A tryptophan, the only one in the target, lies beside a patch of strands, loops and a little helix on a DUF3006 domain-containing protein from Cystobacterineae. A nanobody (VHH) is modelled against this patch. All structures and outcomes described here are computed predictions, and none is an experimental measurement.

Target sequence: MIAVIDQLDDDWAVLSTEDGEVRRVPRSALPARAREGDAVELDTMQLDPAATERLRSEIAAARARARKKSEPPGDL

Starting nanobody: QVQLQESGGGLVQAGGSLRLSCAVSGISVSRIFVYWYRQAPGKQRELVAIIMGLDVTWYADSAKGRFTISRDNTKNTVYLQMDNLKPEDTAVYYCNAQDLRGEYWGQGTQVTVSS

Predicted structure:
């Protein structure tokens, strides 16, 4: 199960799962290089860089589709 | 209805062992993180151990090497095995879990370690 690091400070991390559940863990339960926005595999508590990049790409694609829908058809 | 109930506390001599149980109903322990906290008189509650997905564990420094958290999915129960107990381990021990509906706490079980 994949979760995203929503908040990360020196003591705690807040993770959000795909189904919207929240998990709170000590910062030391995550790898030292973990950053907000990184995806974590909850079965191992390790970063998943491919999932991180996939999620970033899906968000970018969704934003691009929304811009095209909101542009008026070519009237000048 | 989600309920957590701790058991297994008691009085033990220093160097002894206890196994605490957290029996969970209303939610599967296989799908959540389960936390053990403790609170000694006059002190703030402190996190002791977590069991996470596929039995990945975390321990506070005070517990490492002496305490072992584990899960039995068929009994829907989480255990805290406490070995080589010290007087400073004296506290009420609580299990904690959460889901989309809220956060759940047990009533606590007293552990008293005499010298």
């Amino acid at each position: 199960m994949i979760a995203v690091i929503d908040q990360l400070d020196d003591d705690w991390a807040v993770l959000s799962t795909e189904d919207g559940e929240v998990r709170r863990v000590p910062r030391s339960a995550l790898p030292a290089r973990a950053r907000e926005g990184d995806a974590v595999e909850l079965d191992t508590m390790q970063l998943d860089p491919a999932a991180t990049e996939r999620l970033r790409s899906e968000i970018a694609a969704a934003r691009a589709r929304a811009r095209k829908k909101s542009e008026p058809p070519g009237d000048l | 209805q989600v309920q957590l109930q701790e058991s297994g506390g008691g009085l033990v001599q220093a160097g002894g062992s206890l196994r605490l149980s957290c029996a969970v109903s209303g939610i599967s322990v296989s799908r959540i993180f389960v936390y053990w906290y403790r609170q000694a008189p006059g002190k703030q509650r402190e996190l002791v151990a977590i069991i996470m997905g596929l039995d990945v564990t975390w321990y506070a420094d005070s517990a490492k090497g002496r305490f072992t958290i584990s899960r039995d999915n068929t009994k829907n129960t989480v255990y805290l095995q406490m070995d080589n107990l010290k007087p400073e381990d004296t506290a009420v021990y609580y299990c904690n879990a959460q889901d989309l509906r809220g956060e759940y706490w047990g009533q606590g079980t007293q552990v008293t370690v005499s010298s």

Residues are numbered sequentially along each chain, without antibody conventions. The nanobody meets the site with its three binding loops, CDR1, CDR2 and CDR3, while its framework residue L47 rests on target W12 and P26. Each mutant is made from the running best, initially the starting nanobody, and compared with it.

The first mutant combines M52→I and W58→I in CDR2. Binder M52 lies against target M45, while W58 covers target P26 and A29 and hydrogen-bonds to S28. The pair is expected to hurt badly, and no reliable binding pose emerges. Isoleucine has neither methionine's reach nor tryptophan's broad ring and hydrogen-bond donor, so either loss could be responsible.

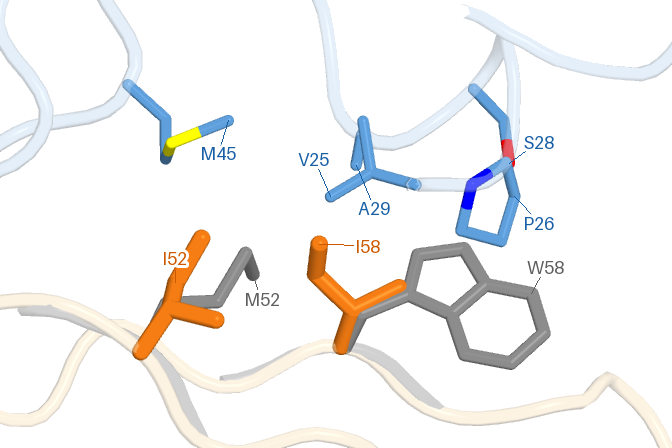
M52→I and W58→I overlaid on the earlier pose, with old side chains in gray, new ones in orange, and target V25, P26, S28, A29 and M45 in blue. These views use one predicted model apiece and draw its polar contacts as dashes; the description keeps to bonds found in a majority of the models.

In CDR1, F33→Y adds a hydroxyl to a ring that sits against target R23, V25 and L42. This substitution is expected to hurt. The mutant cannot be placed on the target with confidence, but a plausible cause is the cost of burying a polar group among largely nonpolar neighbours.

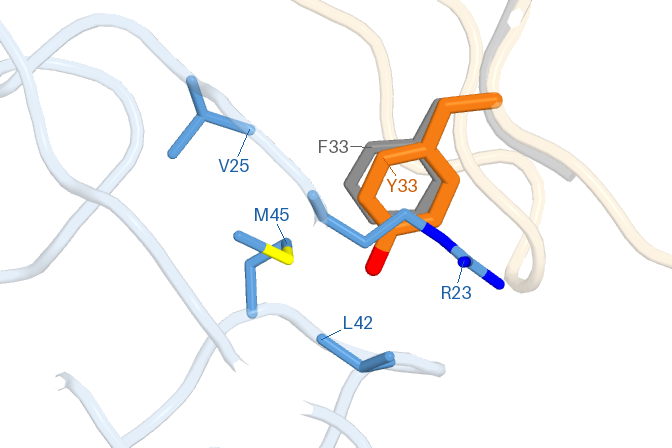
F33→Y overlaid on the earlier pose, with target R23, V25, L42 and M45.

The substitution L54→P changes a CDR2 leucine that leans on target D43. It is expected to help, and the mutant becomes the running best. Proline only grazes D43, so added contact does not explain the gain. Leucine may simply be a poor partner for a charged aspartate, or proline may favor a useful bend in the loop.

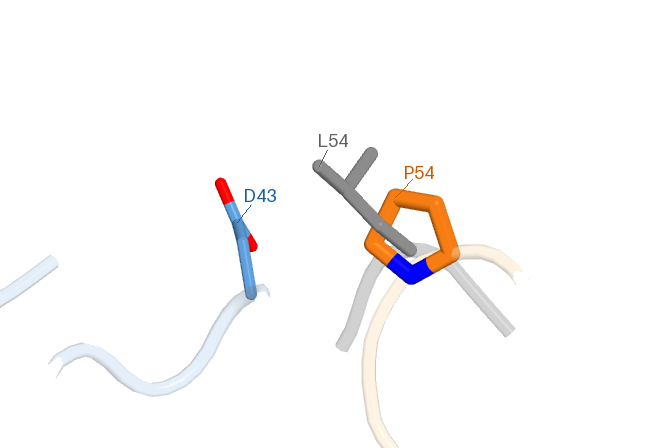
L54→P beside target D43.

With P54 in place, binder F33 touches target R23, V25 and M45, and F33→I exchanges its ring for a branched chain. The change is expected to hurt severely, leaving the pose uncertain. Since isoleucine is also hydrophobic, the size and flat shape of phenylalanine probably matter as well as its aversion to water.

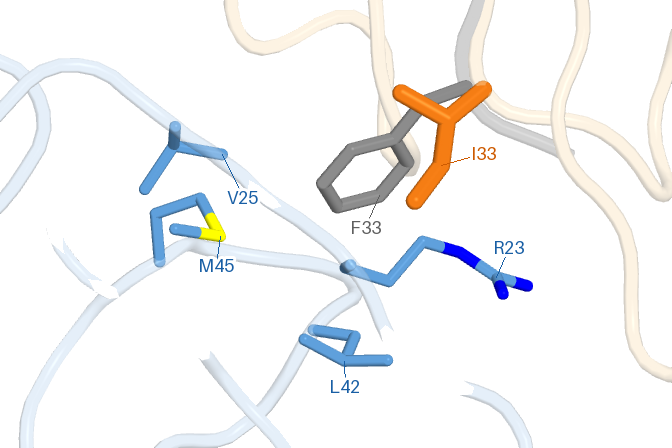
F33→I superimposed on the earlier pose, with target R23, V25, L42 and M45.

Binder I50, in CDR2, rests against target P26. Enlarging it through I50→F is expected to hurt a great deal, and the model finds no convincing arrangement of the partners. Aromatic rings often stack well on proline, but binder L47 and W58 already flank this one and may leave no room.

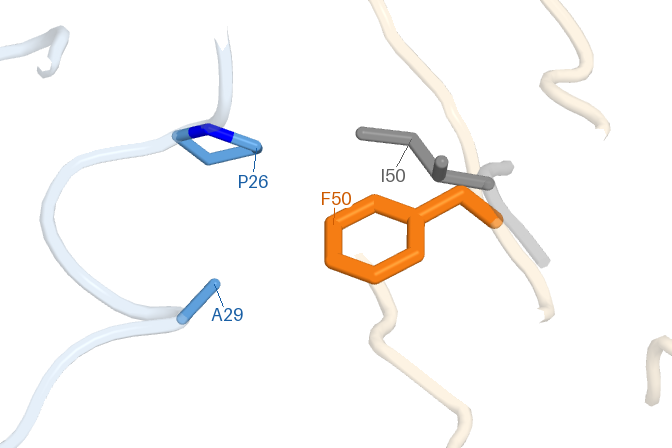
I50→F near target P26 and A29.

The next mutant carries Y35→N, shortening a CDR1 side chain that hydrogen-bonds to the backbone of target R24. It is expected to hurt greatly. No dependable pose is available to inspect. Asparagine can form hydrogen bonds, but it probably cannot span the distance that tyrosine covers to the target strand.

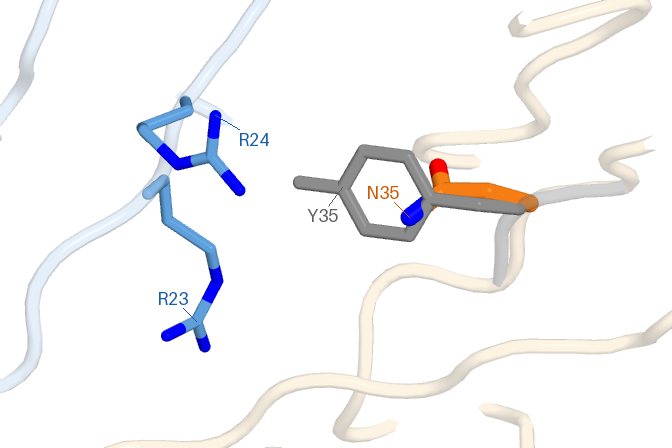
Y35→N overlaid on the earlier pose, with target R23 and R24.

W58→S removes the CDR2 ring that lies over target P26 and A29 and bonds to S28. The substitution is expected to hurt badly, and the nanobody's placement becomes doubtful. Serine keeps a polar group but offers little reach or packing surface. Because M52 is untouched here, this mutant shows that replacing the tryptophan can be damaging by itself.

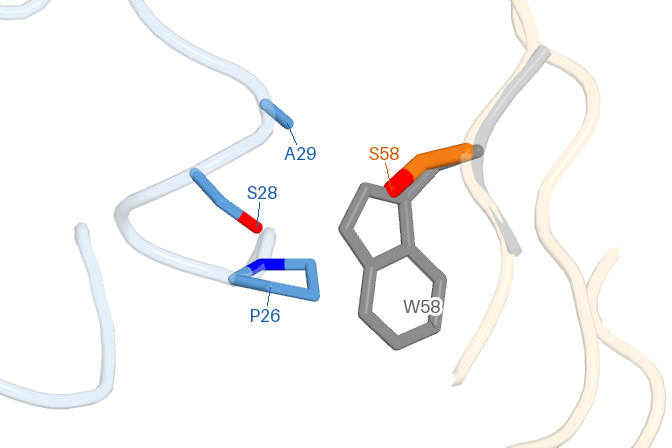
W58→S superimposed on the earlier pose, with target P26, S28 and A29.

In CDR3, D99→N neutralizes an aspartate that just brushes target E21. This is expected to help, so N99 joins P54 in the running best. The asparagine remains in marginal contact with E21, and binder F33 loses its packing against target M45. These contacts do not account for the gain. A reasonable inference is that removing a negative charge eases repulsion from target E21 and nearby D19, an effect that needs no close contact.

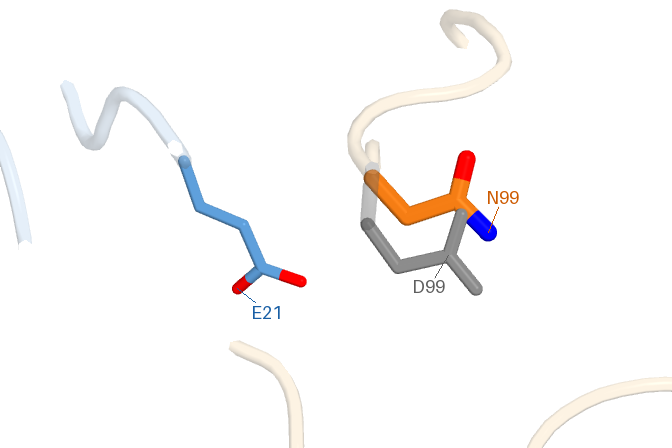
D99→N beside target E21.

Binder P54 now sits more closely against target D43, and P54→H puts a polar ring in its place. The exchange is expected to hurt. Histidine keeps the packing and adds a hydrogen bond to D43, so the contacts alone would suggest the opposite. A new bond may fail to repay the cost of shedding water or adjusting a loop.

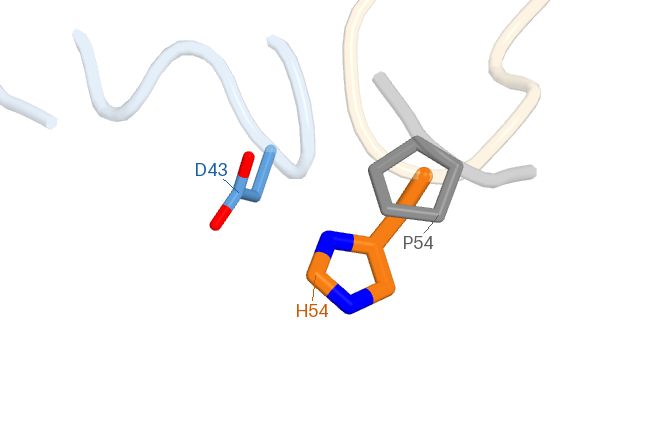
P54→H beside target D43.

R31→F replaces a CDR1 arginine that makes only glancing contact with target R23. The expected effect is negligible, and the running best keeps R31. In the mutant, the backbone of F31 hydrogen-bonds to R23. Such a bond needs no particular side chain, which may explain why two very different residues fare alike.

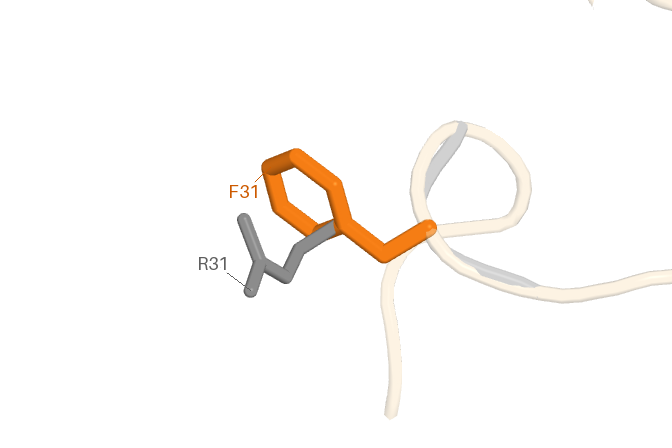
R31→F, with no target residue near enough to be drawn.

F33→Y is now made in the background of P54 and N99, where the phenylalanine contacts target R23, V25 and L42. Again the hydroxyl is expected to hurt. Tyrosine retains R23 and V25 but loses L42, and binder V56 takes over from P54 in packing against target D43. The extra atom seems to disturb the fit as far away as CDR2.

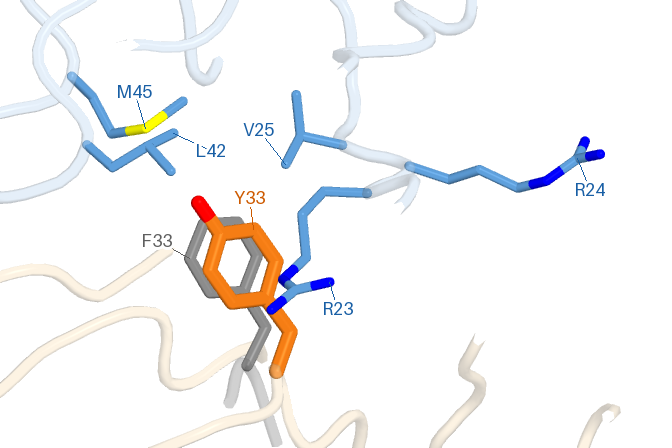
F33→Y among target R23, R24, V25, L42 and M45.

Binder G53, in CDR2, lies just within reach of target L42 and D43. Giving it a large side chain, G53→Y, is expected to hurt severely. The tyrosine does hydrogen-bond to target R23 and press against L42, so the cost must lie elsewhere. Glycine may permit a backbone shape or a close approach that bulkier residues cannot manage.

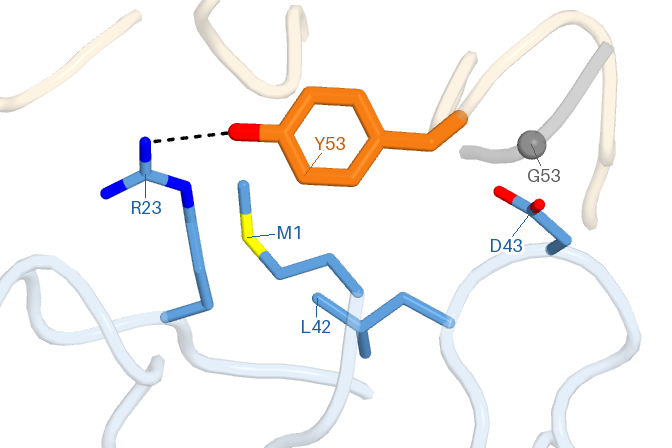
G53→Y with target M1, R23, L42 and D43.

A double mutant in CDR1 pairs F33→L with Y35→W. The original phenylalanine meets target R23, V25 and L42, and the tyrosine bonds to the backbone of target R24. Together the substitutions are expected to hurt greatly, and they yield no trustworthy pose. Leucine gives up the aromatic face, while tryptophan adds bulk and lacks the hydroxyl, but their effects cannot be separated.

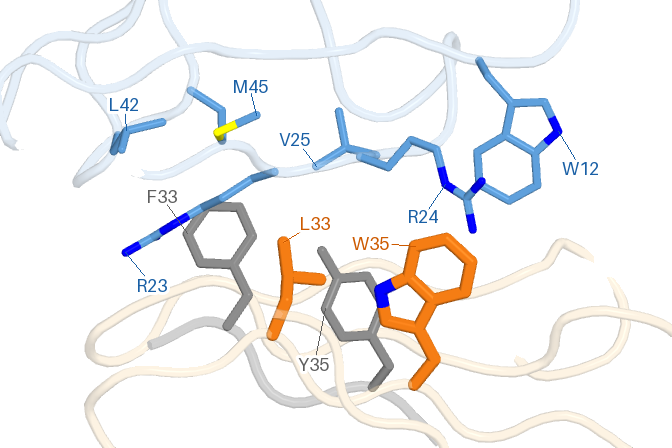
F33→L and Y35→W with target W12, R23, R24, V25, L42 and M45.

F33→Q places a flexible amide where the binder's ring touches target R23, V25 and L42. It is expected to hurt badly, with the complex left unresolved. Glutamine is both polar and nonaromatic, so it probably combines the drawbacks seen with tyrosine and isoleucine.

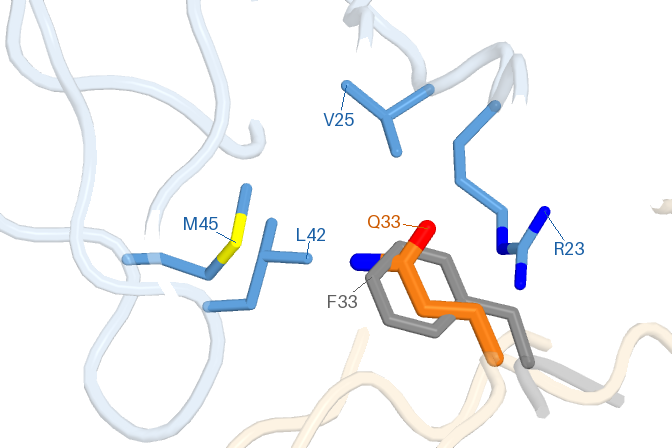
F33→Q among target R23, V25, L42 and M45.

With G53→L, an aliphatic side chain appears at the CDR2 glycine that skims target L42 and D43. The mutant's added bulk is expected to hurt. Leucine makes only faint contact with target R23, L42 and D43, while binder V56 comes away from target T44 and M45. As with tyrosine, a side chain here appears to interfere with the way the loop settles.

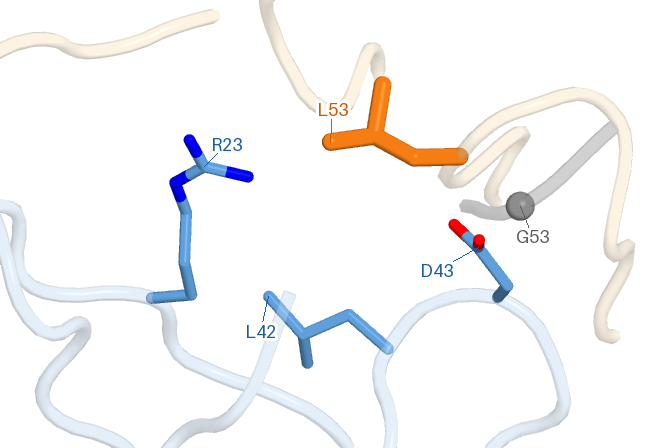
G53→L near target R23, L42 and D43.

Two lysines enter together in the next mutant, P54→K in CDR2 and L100→K in CDR3. Beforehand, the proline rests on target D43 and the leucine on target G20 and E21. The combination is expected to help, and both lysines pass into the running best.

Binder K54 still lies against D43, and the backbones of the two now share a hydrogen bond. Binder K100 touches G20, hydrogen-bonds to the backbone of target D19, and uses its own backbone to bond to E21. Binder F33 also regains target M45. Positive charge plausibly suits both acidic patches, although no salt bridge is seen, and replacing proline restores a backbone NH. Neither substitution is tested alone, so the credit belongs to the pair.

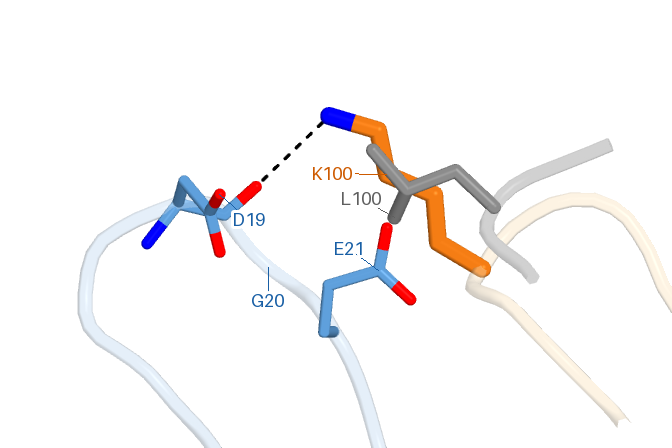
L100→K with target D19, G20 and E21.

In this new setting, binder F33 contacts target R23, V25, L42 and M45, and F33→Y is tried once more. It is still expected to hurt. Tyrosine stays against R23 and V25 and hydrogen-bonds to the backbone of L42, but no longer packs against L42 or M45. Binder K54 also loses its backbone bond with target D43, and binder V56 parts from M45. The new bond apparently comes at the expense of the surrounding fit.

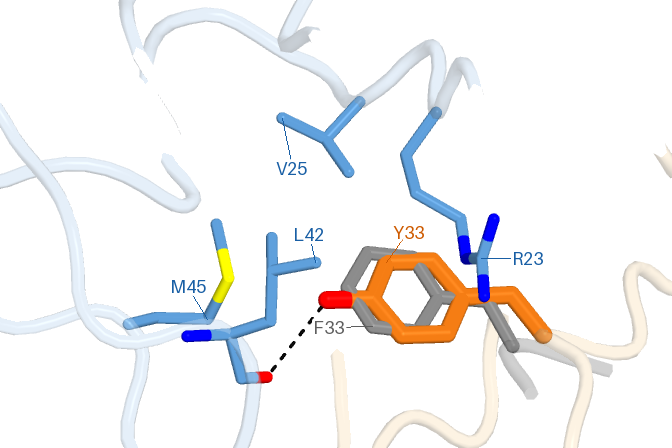
F33→Y with target R23, V25, L42 and M45.

Another mutant joins F33→I, at the ring lying against target R23, V25, L42 and M45, with G53→D, at the glycine that lightly touches target L42 and D43. These changes are expected to hurt severely, and no credible pose results. F33→I was very damaging alone in an earlier background and may suffice here. An aspartate near target D43 could add repulsion, but its share is unknown.

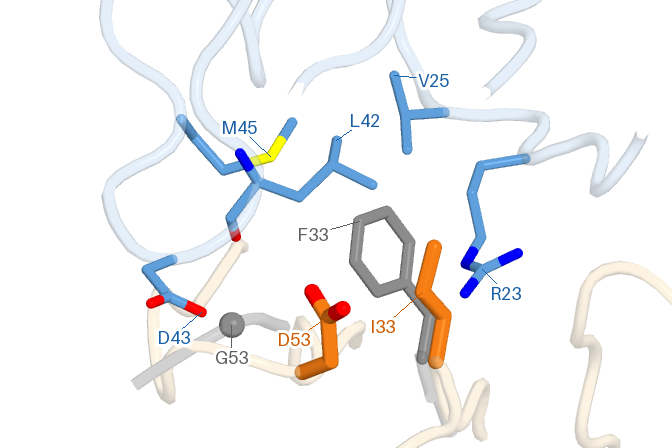
F33→I and G53→D overlaid on the earlier pose, with target R23, V25, L42, D43 and M45.

The best design overall carries L54→K (by way of proline), D99→N and L100→K. It is predicted to be far better than the starting nanobody, and its interface is modelled with confidence.

Final nanobody: QVQLQESGGGLVQAGGSLRLSCAVSGISVSRIFVYWYRQAPGKQRELVAIIMGKDVTWYADSAKGRFTISRDNTKNTVYLQMDNLKPEDTAVYYCNAQNKRGEYWGQGTQVTVSS

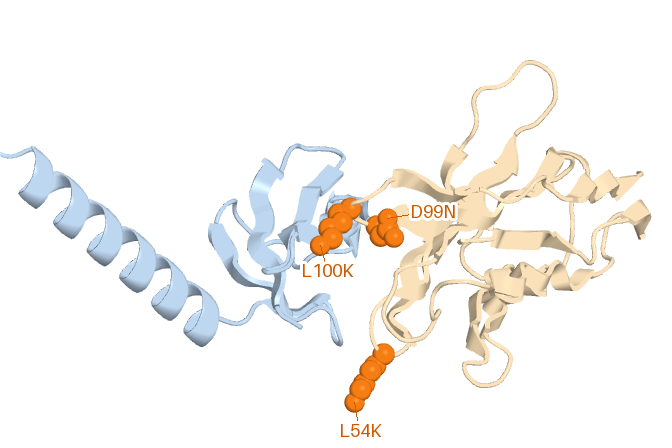
The whole final complex, with the target in pale blue, the binder in pale orange, and side chains that differ from the start as orange spheres.

Against this target, the predictions favor a closely fitted aromatic core. Binder position 33 calls for phenylalanine against target R23, V25, L42 and M45. Position 35 suits a tyrosine that reaches the backbone of target R24, and position 58 a tryptophan that covers target P26 and A29 while bonding to S28. Beside them, isoleucine is preferred to a bulkier ring at 50, and glycine is preferred at 53. Binder L47, M52 and V56 supply further nonpolar packing, although none is tested on its own.

Near the target's acidic D19, E21 and D43, the predictions favor neutral or positive binder residues: asparagine at 99, and lysines at 54 and 100 taken together. Position 31 accepts either arginine or phenylalanine. The changes to avoid are shrinking the core aromatics, adding polarity at 33, adding bulk at 50 or 53, and placing negative charge beside the acidic patches. An extra hydrogen bond is not enough to recommend a substitution, especially when it disturbs the packing around it.